# Designing a nanobody against a DUF4352 domain-containing protein

Target, a DUF4352 domain-containing protein: MLMVGTVGPFTAVDGSDESVSTKMRVSVRSAKYMSAAELGASHEPKRGQYVVLTLTIKNVGNETGRFSPYGAMRCQDGAGARDCTTRESVGGRDVDRQYAPGQSVTGSVVLDVVRRGGTVTYFDAPGRPSFTVLLPS

Starting nanobody (both chains numbered sequentially): QVQLVESGGGLVQAGGSLRLSCGASGTSGRVNAMGWYRQASGKQRELVASISSEGYTNYADSVKGRFTISRDNAKNTVYLQMNSLKPEDTAVYYCKAFVGDDDSVANYWGQGTQVTVSS

Predicted structure:
Amino acid sequence: MLMVGTVGPFTAVDGSDESVSTKMRVSVRSAKYMSAAELGASHEPKRGQYVVLTLTIKNVGNETGRFSPYGAMRCQDGAGARDCTTRESVGGRDVDRQYAPGQSVTGSVVLDVVRRGGTVTYFDAPGRPSFTVLLPS
Amino acid sequence: QVQLVESGGGLVQAGGSLRLSCGASGTSGRVNAMGWYRQASGKQRELVASISSEGYTNYADSVKGRFTISRDNAKNTVYLQMNSLKPEDTAVYYCKAFVGDDDSVANYWGQGTQVTVSS
Repeated sequence: MLMVGTVGPFTAVDGSDESVSTKMRVSVRSAKYMSAAELGASHEPKRGQYVVLTLTIKNVGNETGRFSPYGAMRCQDGAGARDCTTRESVGGRDVDRQYAPGQSVTGSVVLDVVRRGGTVTYFDAPGRPSFTVLLPS
Repeated sequence: QVQLVESGGGLVQAGGSLRLSCGASGTSGRVNAMGWYRQASGKQRELVASISSEGYTNYADSVKGRFTISRDNAKNTVYLQMNSLKPEDTAVYYCKAFVGDDDSVANYWGQGTQVTVSS
């Protein structure tokens, strides 16, 4: 659905009270494949390679909302679908946080992928897909 | 220095209407979402209605169809049109605004305006 350089909507739903939600916007700034050495990571990727996905997350609604990518993104390629999130960081601002109405943060999520290309889907709850990014090949 | 100034409260008979206004001044950043909360005596403050700068609205179930929130972005002013008022709507009504850009967004409250609905 989304590609590098594109913007899309998603809804942040409160994990404790599903009647509380807010409109969010995701901008896909870049997706870069990187080695553990290039990242300064303490671990090699378990599945093949890292991709650094740089996003701008903005709350465009009227309630506090959360973007929680760790444990909530699934990559899909020719080898199947799996949780591809890592605890690796590239420094800078953390997008895994709460957003007050109007708040906007740009930062990166480090994914561990088997192959170049494919997709990554963010789930705002188990079984509830939110947005999908097409990864470059 | 952000100040929220509320007006339009008062005493009204059941079935009547009131229009609340709240203007934001002293802002150095964007006025993002604005809204109305109410607190009846002995109860917790609850959301009544809110509106984002892009026009997304949210209403409490108890007021849907009776209350309408609107916003004048040029004046940084939010309005609450309250129709078909009930004694249960009696409360102090507070304006709330989120002001700022990027990481610097903070929320602010007005001092409140009393709405009393008599039977």

All structures and binding effects here were computed, not measured.

## Around the target's N62 and P101

The first trial, A33W+S52N+F98V, came out far behind the starting design in the prediction. The binder's A33 (CDR1) had rested against the target's N62 and P101, S52 (CDR2) had hydrogen-bonded to the V60 backbone, and F98 (CDR3) had covered A100 and P101. The variant could not be placed reliably. Tryptophan may be too bulky for alanine's spot, though the other changes could also be responsible.

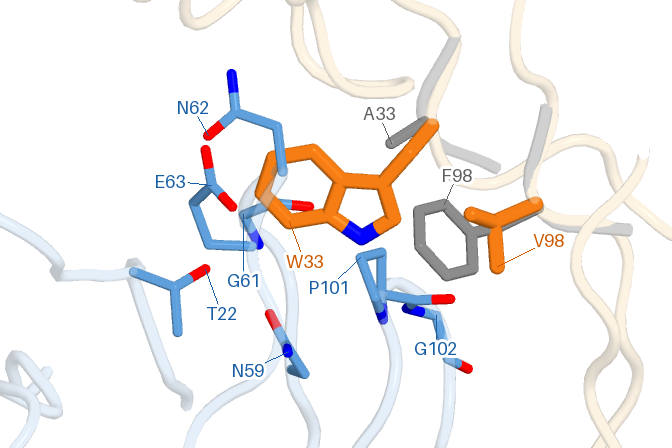
A33W and F98V laid onto the earlier pose near target N62, E63 and P101, with old side chains gray, new ones orange and target residues blue. Throughout, dashed lines are the polar contacts of just the one model drawn; the text follows the consensus of the predictions, so the two can differ.

A33S+Y56F+N58D also ranked far lower. In CDR2, Y56 had lain against the target's K23 and V60, with a backbone hydrogen bond to N62, while N58 had hydrogen-bonded to E63. No dependable pose emerged, but aspartate at 58 could plausibly repel that glutamate. The starting design remained the baseline.

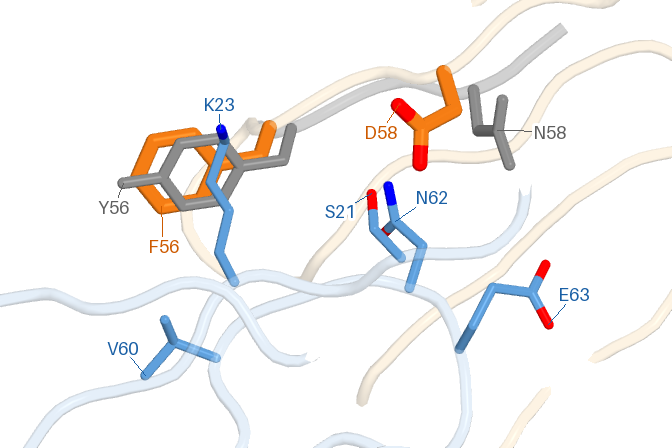
Y56F and N58D beside target K23, V60, N62 and E63.

F98I+D102E+S104N, all in CDR3, was predicted to bind far better and became the baseline. The pose shifted, and the binder's I98 sat against the target's E63 and P101. E102 gained a backbone hydrogen bond to target R97, which N104 only grazed; neither position had made much contact before.

Elsewhere, the binder's N32 reached A100 and hydrogen-bonded to the P101 backbone, framework Y37 hydrogen-bonded to E63, and R30 escaped the like charge of target K58. The smaller, branched isoleucine may have allowed this seating, but it was not tested alone.

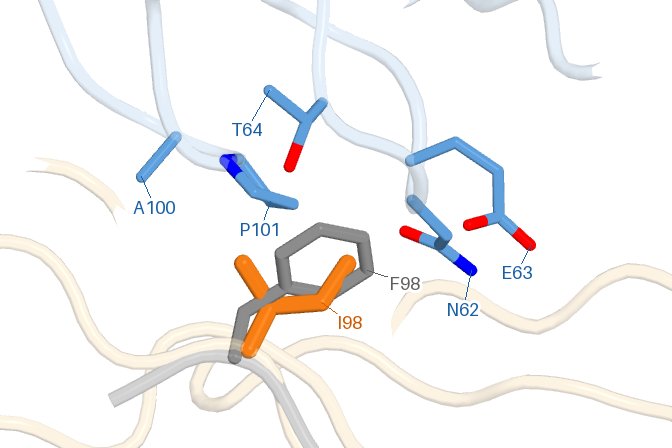
F98I near target E63, A100 and P101, with the old binder laid onto the new pose.

## CDR2 and its neighbors

S52L+Y56H was expected to hurt. Leucine settled against the target's N62 and P101, where serine had only brushed N62, but H56 lost tyrosine's backbone hydrogen bond to N62. The binder's N32 also slipped off P101, and A33 off N62. The added bulk may have displaced useful neighbors.

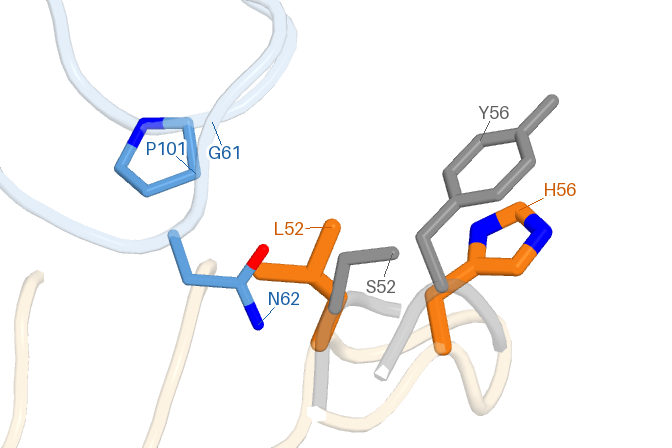
S52L and Y56H beside target G61, N62 and P101.

The prediction put N32V+T57K+D101L, one change in each CDR, far behind. V32 kept contact with the target's P101 but lost A100, and its nonpolar side chain could not replace asparagine's hydrogen bond. L101 gave up a backbone hydrogen bond to target Q103, while K57, like threonine, hardly met N62.

The binder's E102 also lost its bond to R97, and its V105 left Q98 and Y99. New links from framework R45 to target D17 and S19, including a salt bridge, apparently did not compensate.

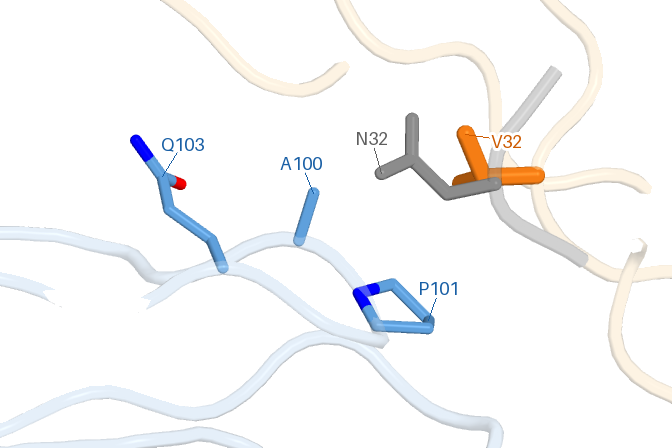
N32V next to target A100, P101 and Q103.

S50Q+E102D+V105A was expected to be a much weaker binder. S50, in CDR2, had hydrogen-bonded to the target's N62, and E102 to R97. The binder's V105, in CDR3, had nestled among T64, Q98, Y99 and A100. The variant had no trustworthy pose, but alanine would probably underfill that site, and glutamine may overreach where serine fitted.

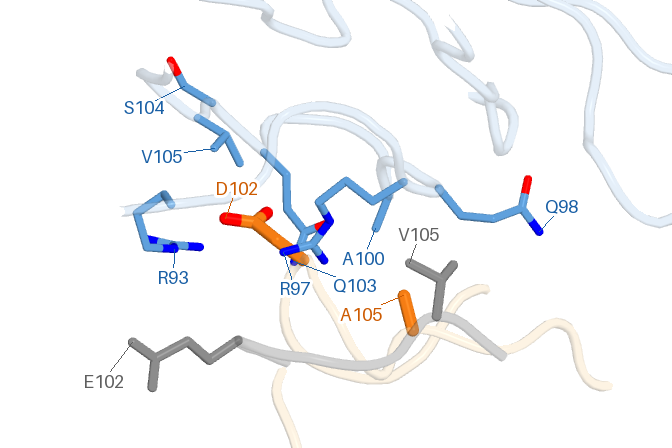
V105A and E102D laid onto the earlier pose near target R97, Q98, A100 and Q103.

S50G+S52G+K96R ranked far lower too, and its placement was uncertain. Glycine removed the S50 hydroxyl beside the target's N62, and two glycines may have loosened CDR2. The binder's K96, at the base of CDR3, had formed a salt bridge with E63. Arginine keeps the charge, though its broader tip might fit differently.

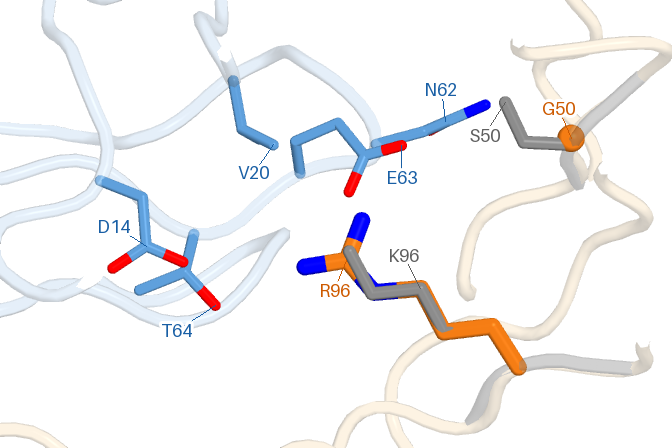
K96R and S50G laid onto the earlier pose near target D14, N62 and E63.

## CDR3 and the target's R97 to P101 stretch

I98F+E102D, which restored two starting residues, was predicted to bind worse. The pose shifted, with F98 back on the target's A100 and P101, and D102 forming a backbone-to-backbone hydrogen bond with target S104 in place of the R97 link. The binder's N32 and Y37 lost their hydrogen bonds, and R30 again approached K58.

Since the binder's N104 was still present, it evidently could not hold the baseline's pose alone. That points to I98, E102 or both.

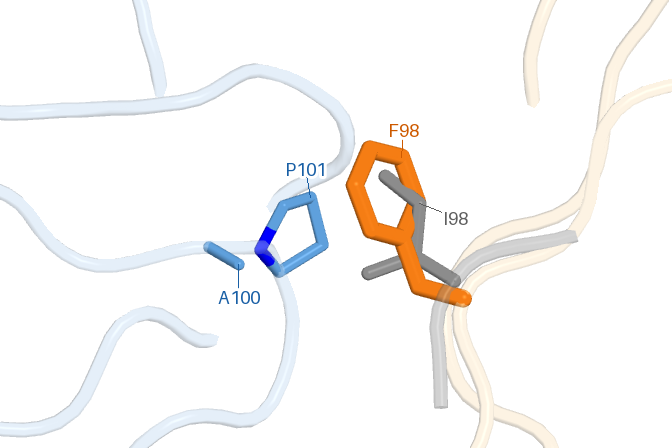
I98F beside target A100 and P101, with the old binder laid onto the new pose.

N32I+D101Q+N104E came out behind in the prediction. Like valine, I32 touched the target's P101 without the hydrogen bond or the A100 contact. Neither Q101 nor E104 held on to the target, so the link to Q103 disappeared. As the pose moved, framework R45 paired with target D17, but E102 lost R97. Both hydrophobic replacements at 32 thus suggest a need for hydrogen bonding there, although each came with other changes.

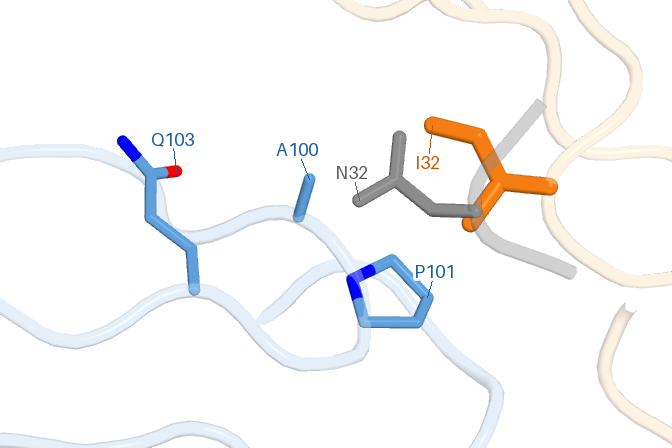
N32I next to target A100, P101 and Q103.

T57G+I98K+D103I was expected to hurt badly, and the model found no convincing arrangement. The binder's T57 and D103 had been peripheral, just skimming the target's N62 and R97 respectively. I98 had been in close contact with E63 and P101, making lysine a natural suspect: even with a glutamate nearby, a flexible, charged chain may fill that space poorly.

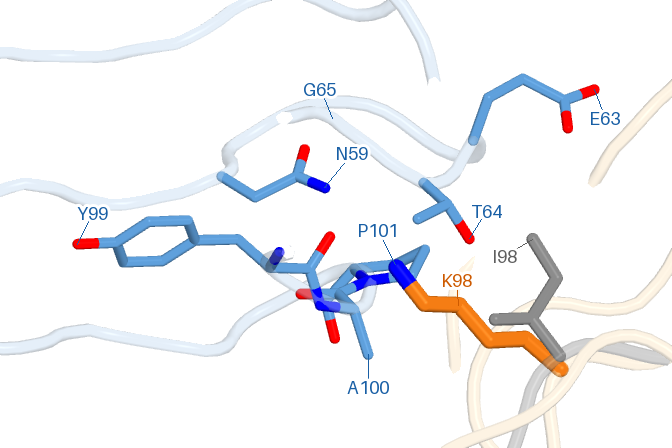
I98K laid onto the earlier pose among target E63, T64, A100 and P101.

## Both flanks of the interface

S52T+Y56F+N58D, all in CDR2, ranked far below the baseline, with no reliable pose. The binder's S52 and N58 had made only glancing contact with the target's N62. Y56 had bonded to it through the backbone, which phenylalanine could in principle do too. These contacts do not explain so large a drop.

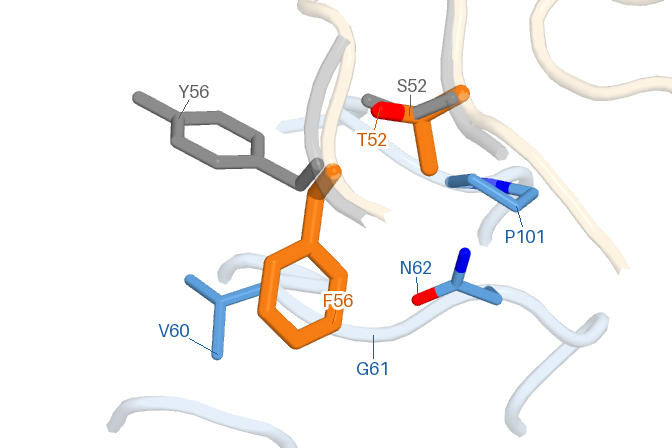
S52T and Y56F near target V60, G61, N62 and P101.

Y56F+V105S was predicted to bind far worse and likewise gave no settled pose. Small, polar serine would offer less surface than the binder's valine did to target T64, Q98, Y99 and A100, echoing the alanine variant. However, Y56F had also appeared only in designs that ranked far lower, so the cause remains ambiguous.

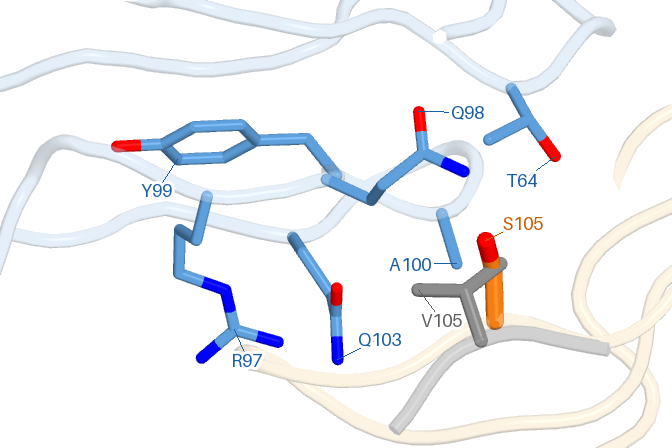
V105S laid onto the earlier pose among target T64, Q98, Y99 and A100.

S52Q+E102Q+D103E fell far behind in the prediction and could not be positioned with confidence. Glutamine added bulk at binder position 52, beside the target's N62. At 102 it removed a negative charge near R97, while E103 lengthened a marginal side chain. Charge alone seems an incomplete explanation, since variants with aspartate at 102 had also ranked lower.

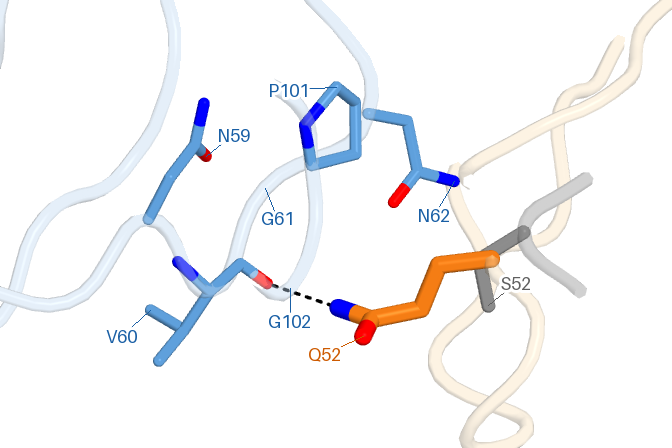
S52Q beside target V60, G61, N62 and P101.

I98T+E102G was expected to be a far weaker binder, and its pose was unresolved. Threonine keeps isoleucine's branching but offers less nonpolar surface to the target's E63 and P101. Glycine may have made CDR3 too flexible to hold its backbone hydrogen bond to R97.

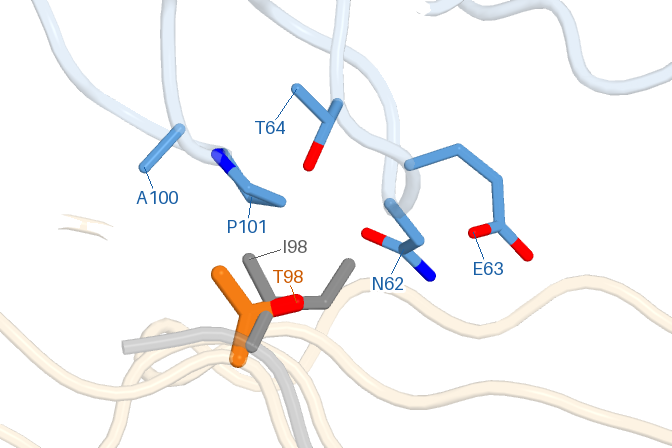
I98T laid onto the earlier pose near target E63, A100 and P101.

Y56N+G100S was expected to help, and both changes were kept. The binder's N56 preserved the backbone hydrogen bond to the target's N62, suggesting that the aromatic ring was dispensable. S100, in CDR3, stayed at the fringe of A100 and Q103, as glycine had. Binder A33 lost contact with N62, and D101 lost its bond to Q103. The contacts do not account for the gain, and neither change was tested separately.

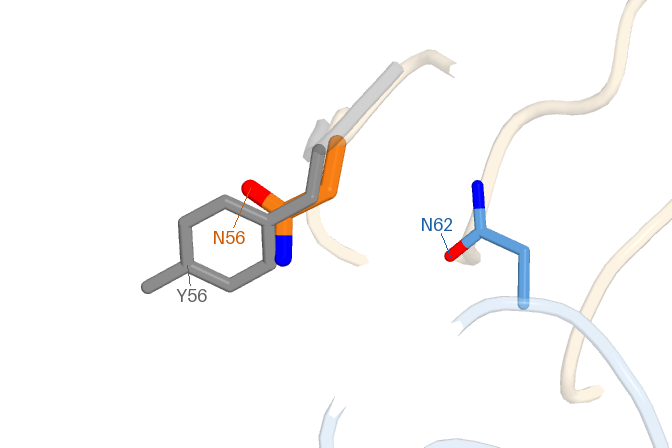
Y56N beside target N62.

## What this target wants

The best design carried F98I+D102E+S104N and Y56N+G100S. It was predicted to bind far better than the start, with moderate confidence in its interface.

Final nanobody: QVQLVESGGGLVQAGGSLRLSCGASGTSGRVNAMGWYRQASGKQRELVASISSEGNTNYADSVKGRFTISRDNAKNTVYLQMNSLKPEDTAVYYCKAIVSDEDNVANYWGQGTQVTVSS

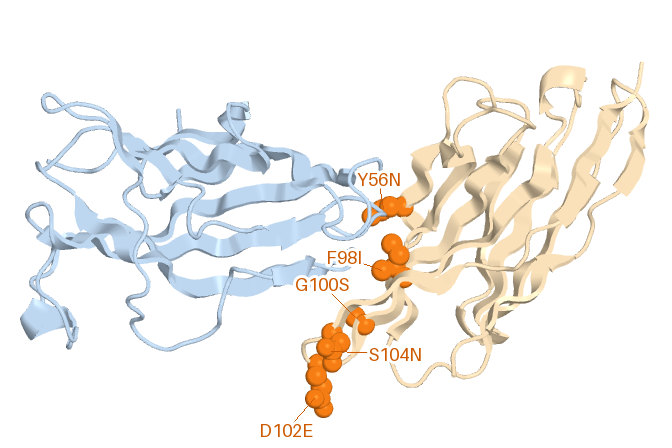
The final complex, with the target pale blue, the binder pale orange and side chains that differ from the start as orange spheres.

The predictions favor branched, nonpolar side chains in CDR3: isoleucine at binder position 98 against the target's E63, A100 and P101, and valine at 105 against T64 and Q98 to A100. In CDR1, they favor a small A33 against P101 and an N32 able to hydrogen-bond to that proline's backbone.

Polar partners complete the modelled interface. The target's E63 takes a salt bridge from binder K96 and a hydrogen bond from Y37. Target N62 bonds with the small, polar S50 and, through a backbone contact, with N56, while binder N107 hydrogen-bonds to D14 and T64. Glutamate was the favored residue at binder position 102, near R97.

The predictions argue against hydrophobic residues at 32, bulk at 33, 50 or 52, polar or charged residues at 98, a smaller side chain at 105, and the Y56F and N58D changes. Every trial combined changes, so these preferences are inferences from groups of substitutions.